# A nanobody on the surface of a viral peptidase

The surface this nanobody covers is a patchwork of short strands, loops and the edges of helices, where exposed aromatic side chains sit among charged and polar ones. It belongs to a peptidase from a viral metagenome, and the sequence may represent just one domain. Nothing here is measured in a lab: every structure and every outcome comes from computational prediction.

Target sequence: MKTKKQILNKKVTEAFVKKNTWFSGTTRMNLGWGNGYVVIPKGHKLHGKSYDEIHNLIPSLRVNGGLTFSKDANNLDWDELPENSKDGWVVGFDTVRYGDTFERWSKENVIAEAEKLKKQLEKYV

Starting nanobody: QVQLVETGGGLVQPGGSLRLSCTASGFTIEYYASTWYRQAPGKQRELVAVIMAQSGRTNYTDSVRGRFTISRDNTKNMVYLQMNSLKPEDTAVYYCNVQGGTSWGQGTQVTVSS

Predicted structure:
């Protein structure tokens, strides 16, 4: 039986990350470890908005290279999706910009950037 | 069934051009990052170009930057590699793949020689 706290947590944004599968120590293309994402729950004002629309709604939004991904979570078969992602809206950024490196965009730093993205989206009510 | 099939390779003189194609089936290419790799004889497979899901942000290894262009046609479910100003060191088997992909196709041979 779900408690009121568990039901309320279904409406909380959640950050997650996805490893770039091309990363290896043998490639000469030095890119970030992976990409960062936030699941926006159904009912949130940003749910269903494209990444361009979100930037228009939140001109102060800052994340590496801007948002480059927005999609209905139900259309994604990603293992990295949080368990509470059903009907959510996934937005995210990448670390494949010219000048992005694994050193700057380690796993830990991608996680931190995704958490910063989450906090900015949570402030929009 | 998920499949990626590379075509368009061939023999070309230095300075020439080729366009490689990667045909995807069994999934929607737009929602995954797509890549081109190449493997020359006796060398490890190396990442050459990447195009990100949706936005289409691209990046390249320095040896091909300015000469190669990765692109995607979402309506045809295809990824391309336009290769211009080809050099003998570009000789390799070229493979496409996607983020999370676990298998490789046969690739397509590109040979640059006079």
């Amino acid at each position: 039986m779900k408690t009121k706290k568990q039901i309320l947590n279904k409406k909380v944004t959640e950050a997650f990350v996805k490893k770039n599968t091309w990363f290896s120590g043998t490639t000469r293309m030095n890119l970030g470890w992976g990409n960062g994402y936030v699941v926006i729950p159904k009912g949130h004002k940003l749910h269903g908005k494209s990444y361009d629309e979100i930037h228009n709604l939140i001109p102060s939004l800052r994340v590496n290279g801007g948002l480059t991904f927005s999609k209905d979570a139900n259309n994604l078969d990603w293992d990295e999706l949080p368990e509470n992602s059903k009907d959510g809206w996934v937005v995210g950024f990448d670390t494949v910009r010219y000048g992005d490196t694994f050193e700057r965009w380690s796993k830990e730093n991608v996680i931190a950037e995704a958490e910063k993205l989450k906090k900015q989206l949570e402030k929009y009510v | 069934q998920v499949q990626l099939v590379e075509t368009g390779g061939g023999l070309v003189q230095p300075g020439g051009s080729l366009r490689l194609s990667c045909t995807a089936s069994g999934f929607t290419i737009e929602y995954y990052a797509s890549t081109w790799y190449r493997q020359a004889p006796g060398k490890q497979r190396e990442l050459v170009a990447v195009i990100m899901a949706q936005s289409g942000r691209t990046n390249y290894t320095d040896s091909v930057r300015g000469r190669f262009t990765i692109s995607r046609d979402n309506t045809k479910n295809m990824v391309y590699l336009q290769m211009n100003s080809l050099k003998p060191e570009d000789t390799a088997v070229y493979y496409c793949n996607v983020q999370g992909g676990t298998s490789w196709g046969q690739g397509t041979q590109v040979t640059v020689s006079s």

Residues are numbered sequentially along each chain, without an antibody numbering scheme. Mutations are always in the nanobody. Each variant is built on, and compared with, the best design so far, called the incumbent.

## The CDR1 loop

What happens with Tyr32Asn, which replaces a CDR1 tyrosine that hydrogen-bonds to the target's Asp77? The calculation favors it, and it becomes the incumbent. Asn32 bonds to the target's Trp78 instead, while the binder's Met52 and Ala53 lose contact with the target's Trp22 and Phe69, respectively. A compact polar side chain may fit this edge better than a long aromatic one.

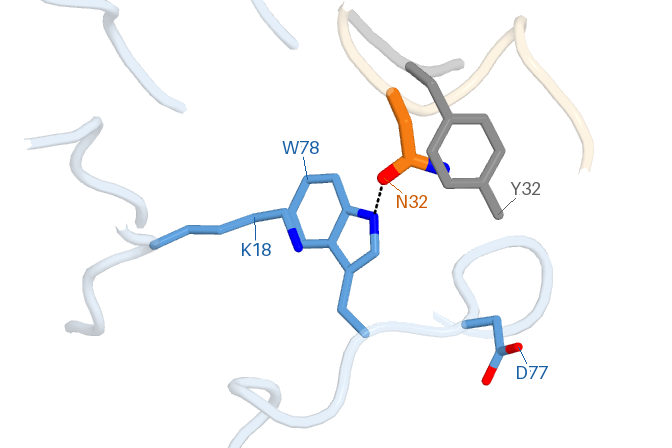
Tyr32Asn near the target's Asp77 and Trp78, with the old side chain in gray, the new one in orange and target residues in blue. These views use one predicted model apiece and draw its polar contacts as dashes; the discussion ignores those that don't recur across predictions.

How does Tyr31Gly fare, given that this tyrosine rests against the target's Lys71, Asn75 and Leu76? It is predicted to weaken binding and is dropped. Glycine only grazes the target's Trp78, and the neighboring Asn32 loses its hydrogen bond. The ring probably both covers this patch and helps hold the loop in position.

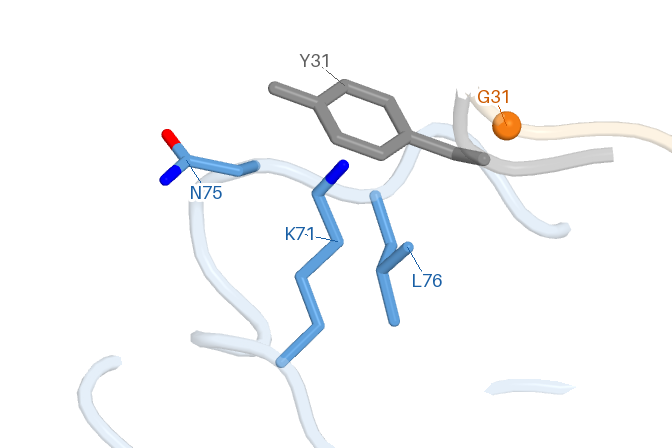
Tyr31Gly beside the target's Lys71, Asn75 and Leu76.

## CDR2 and the loops around it

What does Ser55Asp do where the CDR2 serine lies against the target's Thr68? This variant is disfavored by the calculation. Aspartate keeps that contact but brings a negative charge close to the target's Asp94. Repulsion is the likely cost, and the binder's Arg57 also stops packing against Asp94.

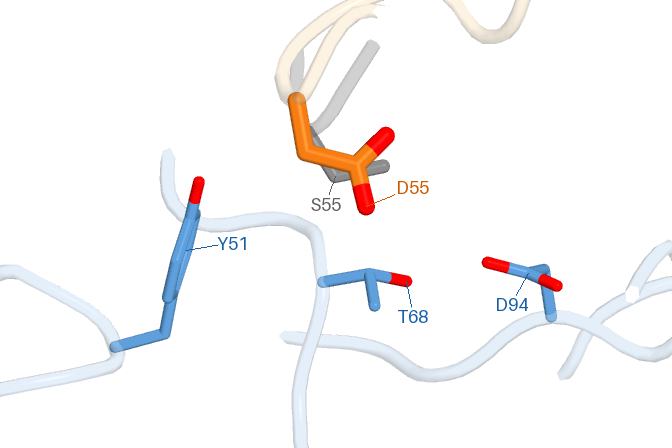
Ser55Asp with the target's Tyr51, Thr68 and Asp94.

What about Asn32Val+Met52Leu+Gln99Trp, one mutation in each CDR? Asn32 bonds to the target's Trp78, and Met52 touches its Asp94 and Val96. Gln99 lies against the target's Lys18 and Trp22 and hydrogen-bonds to Asn20 and the Lys19 backbone. Predicted binding weakens sharply. Val32 has no lasting partner, Leu52 keeps the methionine's contacts, and Trp99 shifts to the target's Asn20, Thr21 and Asn35. Losing the original hydrogen bonds at both 32 and 99 may matter, but no single mutation can be blamed.

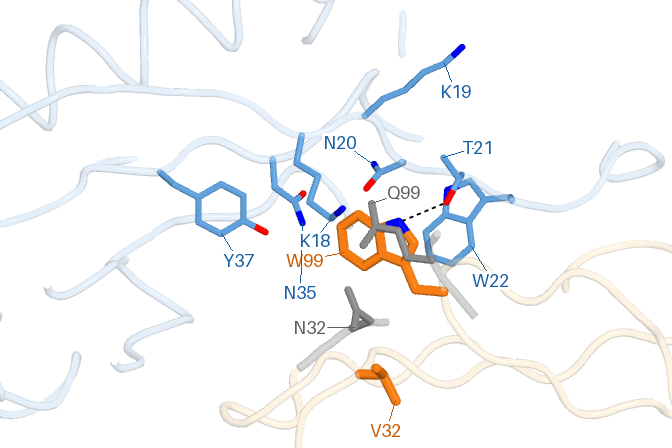
Gln99Trp and Asn32Val, with target residues including Lys18, Asn20, Thr21 and Trp22.

Asn59 touches the target's Met29 and Leu31 and hydrogen-bonds to the backbone of its Val96 and Arg97, so what follows from Asn59Arg? The prediction hardly moves, and Asn59 stays. Arginine preserves both backbone bonds and lies along the target's Leu31, Val96, Arg97 and Tyr98. Those bonds seem to count for more than the added surface.

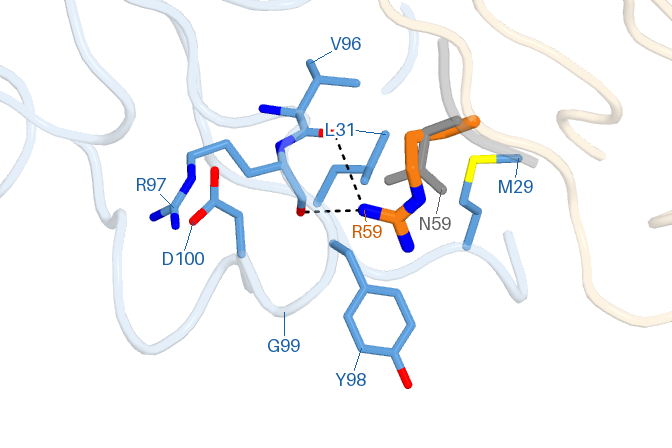
Asn59Arg among the target's Met29, Leu31, Val96, Arg97 and Tyr98.

Back in CDR1, how does Asn32Ile alone compare with the asparagine bonded to the target's Trp78? The calculation disfavors it. Isoleucine finds no stable contact, and the binder's Tyr31 slips off the target's Asn75 and Leu76. A branched hydrocarbon side chain cannot hydrogen-bond, which plausibly leaves this stretch of loop less well anchored.

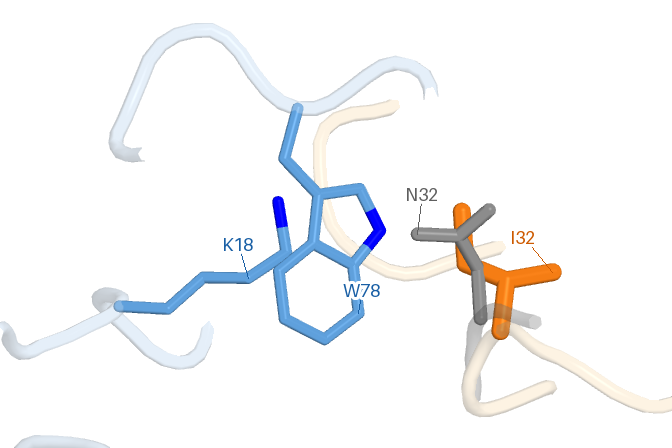
Asn32Ile near the target's Lys18 and Trp78.

And Asn59Asp, at the asparagine that bonds to the backbone of the target's Val96 and Arg97? Binding is predicted to weaken greatly. Aspartate makes neither bond and only brushes the surface, while the binder's Arg65 leaves the target's Tyr98. Asparagine and arginine can both donate hydrogen bonds to backbone carbonyls, whereas a charged aspartate cannot. That difference would account for all three results.

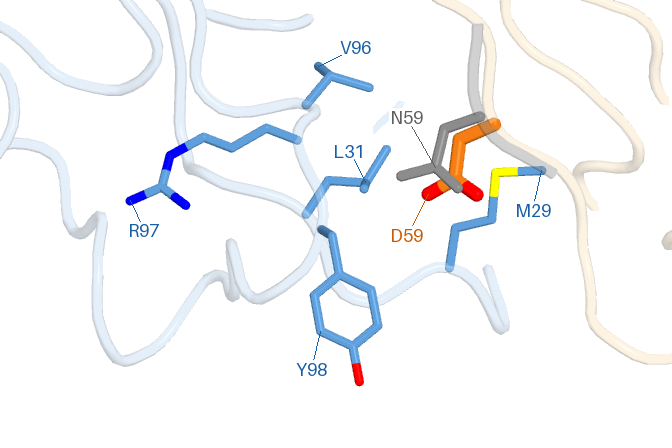
Asn59Asp with the target's Met29, Leu31, Val96 and Arg97.

## The tip of CDR2

What comes of Gln54Asp, where glutamine touches the target's Phe69 and Ser70 and bonds to the Ser70 backbone? It is predicted to strengthen binding and takes over as the incumbent, carrying Asn32 with it. Aspartate retains the backbone bond, nestles against the target's Tyr51, Phe69 and Lys71, and forms a salt bridge with that lysine. The binder's Tyr31 also gains a hydrogen bond to the target's Asn75. Charge pairing is the likely benefit: here the acid meets a lysine, whereas at position 55 it met another acid.

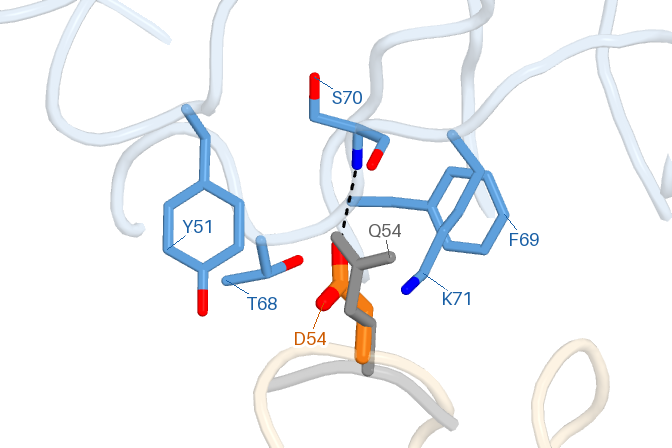
Gln54Asp beside the target's Tyr51, Phe69, Ser70 and Lys71.

What if Asp54Trp puts a large ring in place of the aspartate paired with the target's Lys71? The calculation strongly disfavors the swap. Tryptophan touches the same residues and keeps the backbone bond, but the salt bridge disappears, as does a second one from the binder's Glu30 to Lys71. Bulk apparently cannot replace the charge, and it may disturb the lysine's other partner.

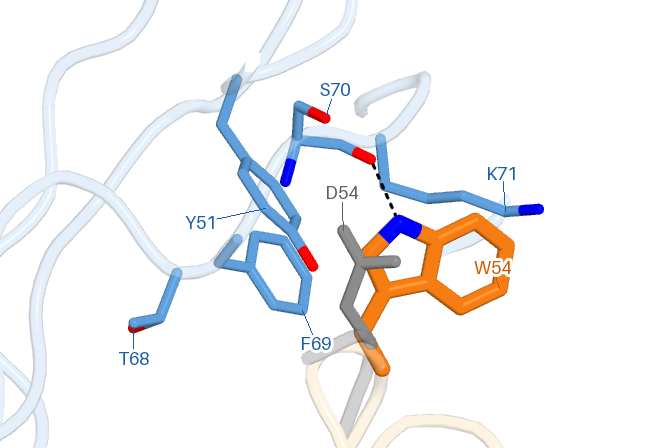
Asp54Trp against the target's Tyr51, Phe69, Ser70 and Lys71.

## CDR3 and the patch around Trp22

Does Gly100Asp matter in CDR3, where the glycine backbone hydrogen-bonds to the target's Thr21? Predicted binding is essentially unchanged, so glycine remains. Aspartate makes only glancing contact with Thr21, and the binder's Gln99 lets go of the target's Lys18 and Lys19. These particular contacts appear to contribute little.

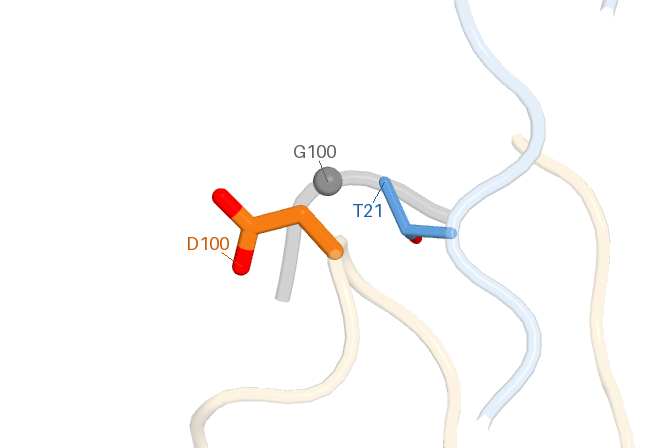
Gly100Asp next to the target's Thr21.

What about Thr102Asp, at a threonine with no consistent target contact? The calculation is indifferent, and the mutation is not kept. Aspartate finds no partner either, as might be expected for a position away from the interface.

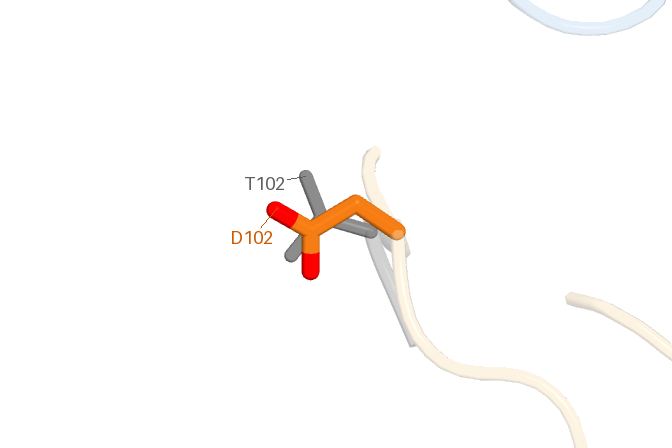
Thr102Asp, with no target residue close enough to be drawn.

How does Val50Leu play out at a CDR2 valine that sits against the target's Trp22? It comes out about level in the prediction, leaving the incumbent in place. Leucine keeps that contact and also reaches the target's Met29 and Val96. This hydrophobic patch seems to accept either side chain without rewarding the extra contact.

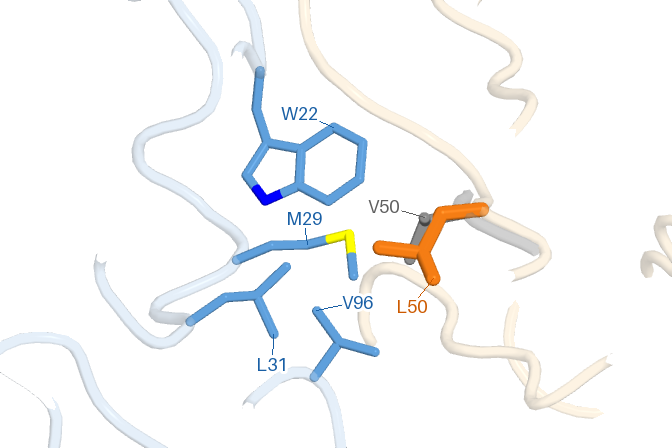
Val50Leu among the target's Trp22, Met29, Leu31 and Val96.

## Across the three loops

What is the effect of Ala33Pro+Ala53Pro+Gly101Val? The alanines touch the target's Trp22 and Phe69, respectively, while Gly101 has no regular partner. The combination is favored by the calculation, and all three mutations join the incumbent. Each proline keeps its alanine's aromatic neighbor, and Val101 stays clear of the target. Elsewhere, the framework's Tyr37 gains packing and a backbone hydrogen bond with the target's Phe23, and the binder's Gln99 bonds to the target's Thr21 backbone. Stiffer loops could explain the gain, though the credit cannot be divided.

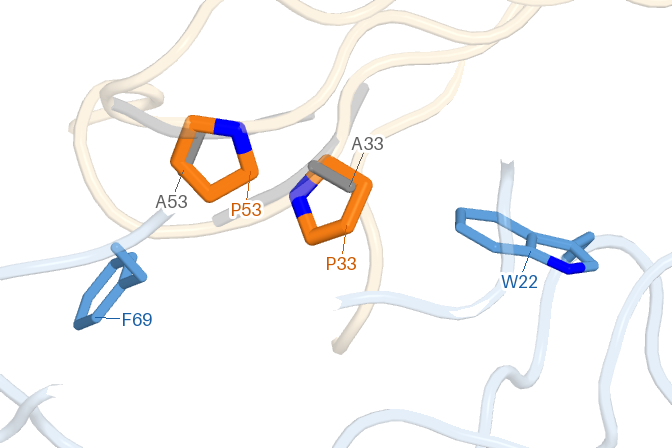
Ala53Pro and Ala33Pro with the target's Phe69 and Trp22.

How does Tyr31Leu+Ser55Pro+Gly100Arg compare? Tyr31 covers the target's Lys71, Asn75 and Leu76, Ser55 shares a backbone hydrogen bond with its Thr68, and Gly100 skims its Thr21. Together the mutations are predicted to weaken binding severely. Leu31 keeps the tyrosine's neighbors and Arg100 forms a salt bridge with the target's Asp77. However, Pro55 loses the backbone bond, and the adjacent Asp54 loses its hold on the target's Tyr51, Phe69 and Ser70. Proline lacks a backbone NH and may distort this turn, but it is not tested alone.

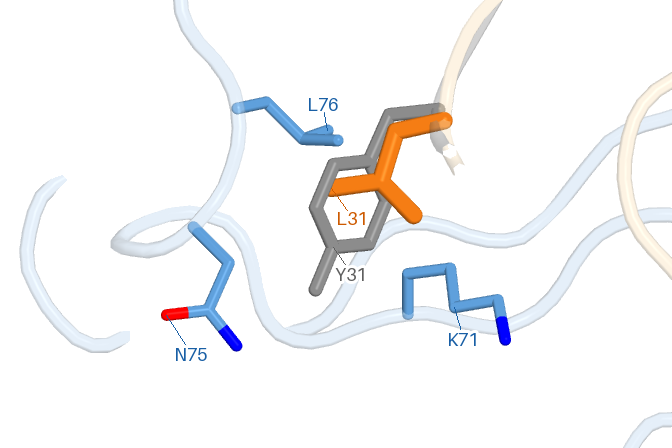
Tyr31Leu beside the target's Lys71, Asn75 and Leu76.

What happens with Tyr31Phe+Asp54Phe+Gly100Asp, which alters two residues touching the target's Lys71 and the glycine near its Thr21? The variant is disfavored by the calculation and set aside. Phe31 no longer touches Lys71, and Phe54 makes neither the salt bridge nor the bond to the target's Ser70. The binder's Glu30 loses its salt bridge too, while Asp100 gains one with the target's Lys18. The losses around Lys71 echo Asp54Trp and are a plausible cause, although the mutations' effects are not separated.

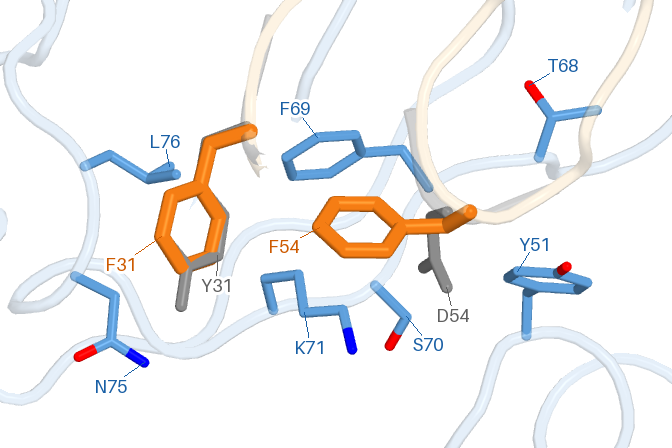
Tyr31Phe and Asp54Phe, with target residues including Phe69, Lys71, Asn75 and Leu76.

Where does Asn32His+Thr35Pro+Asp54Ser land? Asn32 bonds to the target's Trp78, Thr35 touches its Trp22, and Asp54 pairs with its Lys71. Predicted binding weakens, so the incumbent stands. His32 bonds to the target's Asp77, as the original tyrosine did, and Pro35 still touches Trp22. Ser54 keeps the bond to the target's Ser70 backbone but cannot form a salt bridge. Giving up two previously favored interactions may explain the decline, though proline in a strand could also contribute.

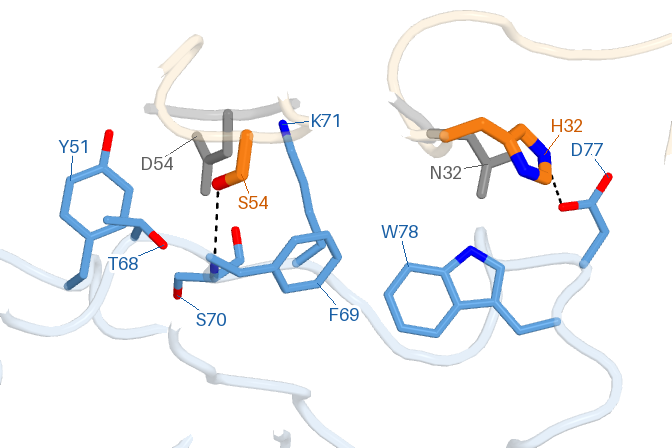
Asp54Ser and Asn32His, with target residues including Ser70, Lys71, Asp77 and Trp78.

## What this target wants

The best design overall carries Tyr32Asn+Ala33Pro+Ala53Pro+Gln54Asp+Gly101Val. The calculation favors it over the start by a wide margin, and its interface is modelled with confidence.

Final nanobody: QVQLVETGGGLVQPGGSLRLSCTASGFTIEYNPSTWYRQAPGKQRELVAVIMPDSGRTNYTDSVRGRFTISRDNTKNMVYLQMNSLKPEDTAVYYCNVQGVTSWGQGTQVTVSS

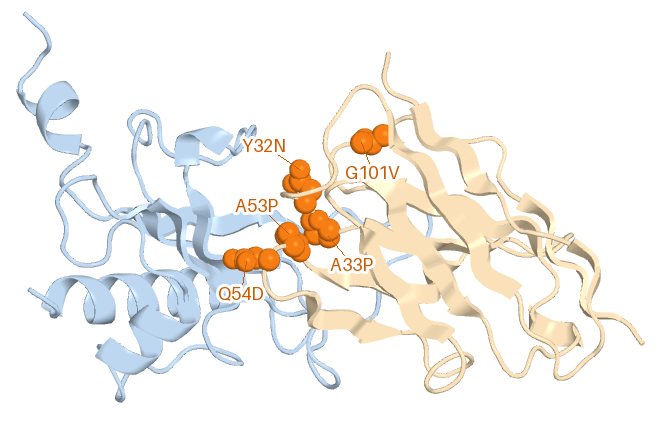
The final complex, with the target in pale blue, the binder in pale orange and side chains that differ from the start as orange spheres.

The predictions favor a hydrophobic center bordered by well-matched polar contacts. The binder's Pro33, Thr35, Tyr37, Leu47 and Val50 surround the target's Trp22, and framework residues also cover its Phe23. Position 50 accepts valine or leucine. The prolines at 33 and 53 are supported only as a set with Val101.

Around the target's Lys71, the predictions favor an acid at binder position 54, backed by Glu30, and a tyrosine at 31. Position 32 does best with a small polar side chain that bonds to the target's Trp78. Position 59 needs a hydrogen-bond donor, asparagine or arginine, for the backbone of the target's Val96 and Arg97. Nearby, the binder's Arg57 pairs with the target's Asp94 in the model, though it is never varied.

The calculation argues against aspartate at 55 or 59, glycine at 31, a branched hydrophobic residue at 32 and a bulky aromatic at 54. Proline at 55 is suspect, while aspartate at 100 or 102 makes little difference. On this surface, keeping hydrogen bonds and charges matched to their partners does more for predicted binding than simply adding contact.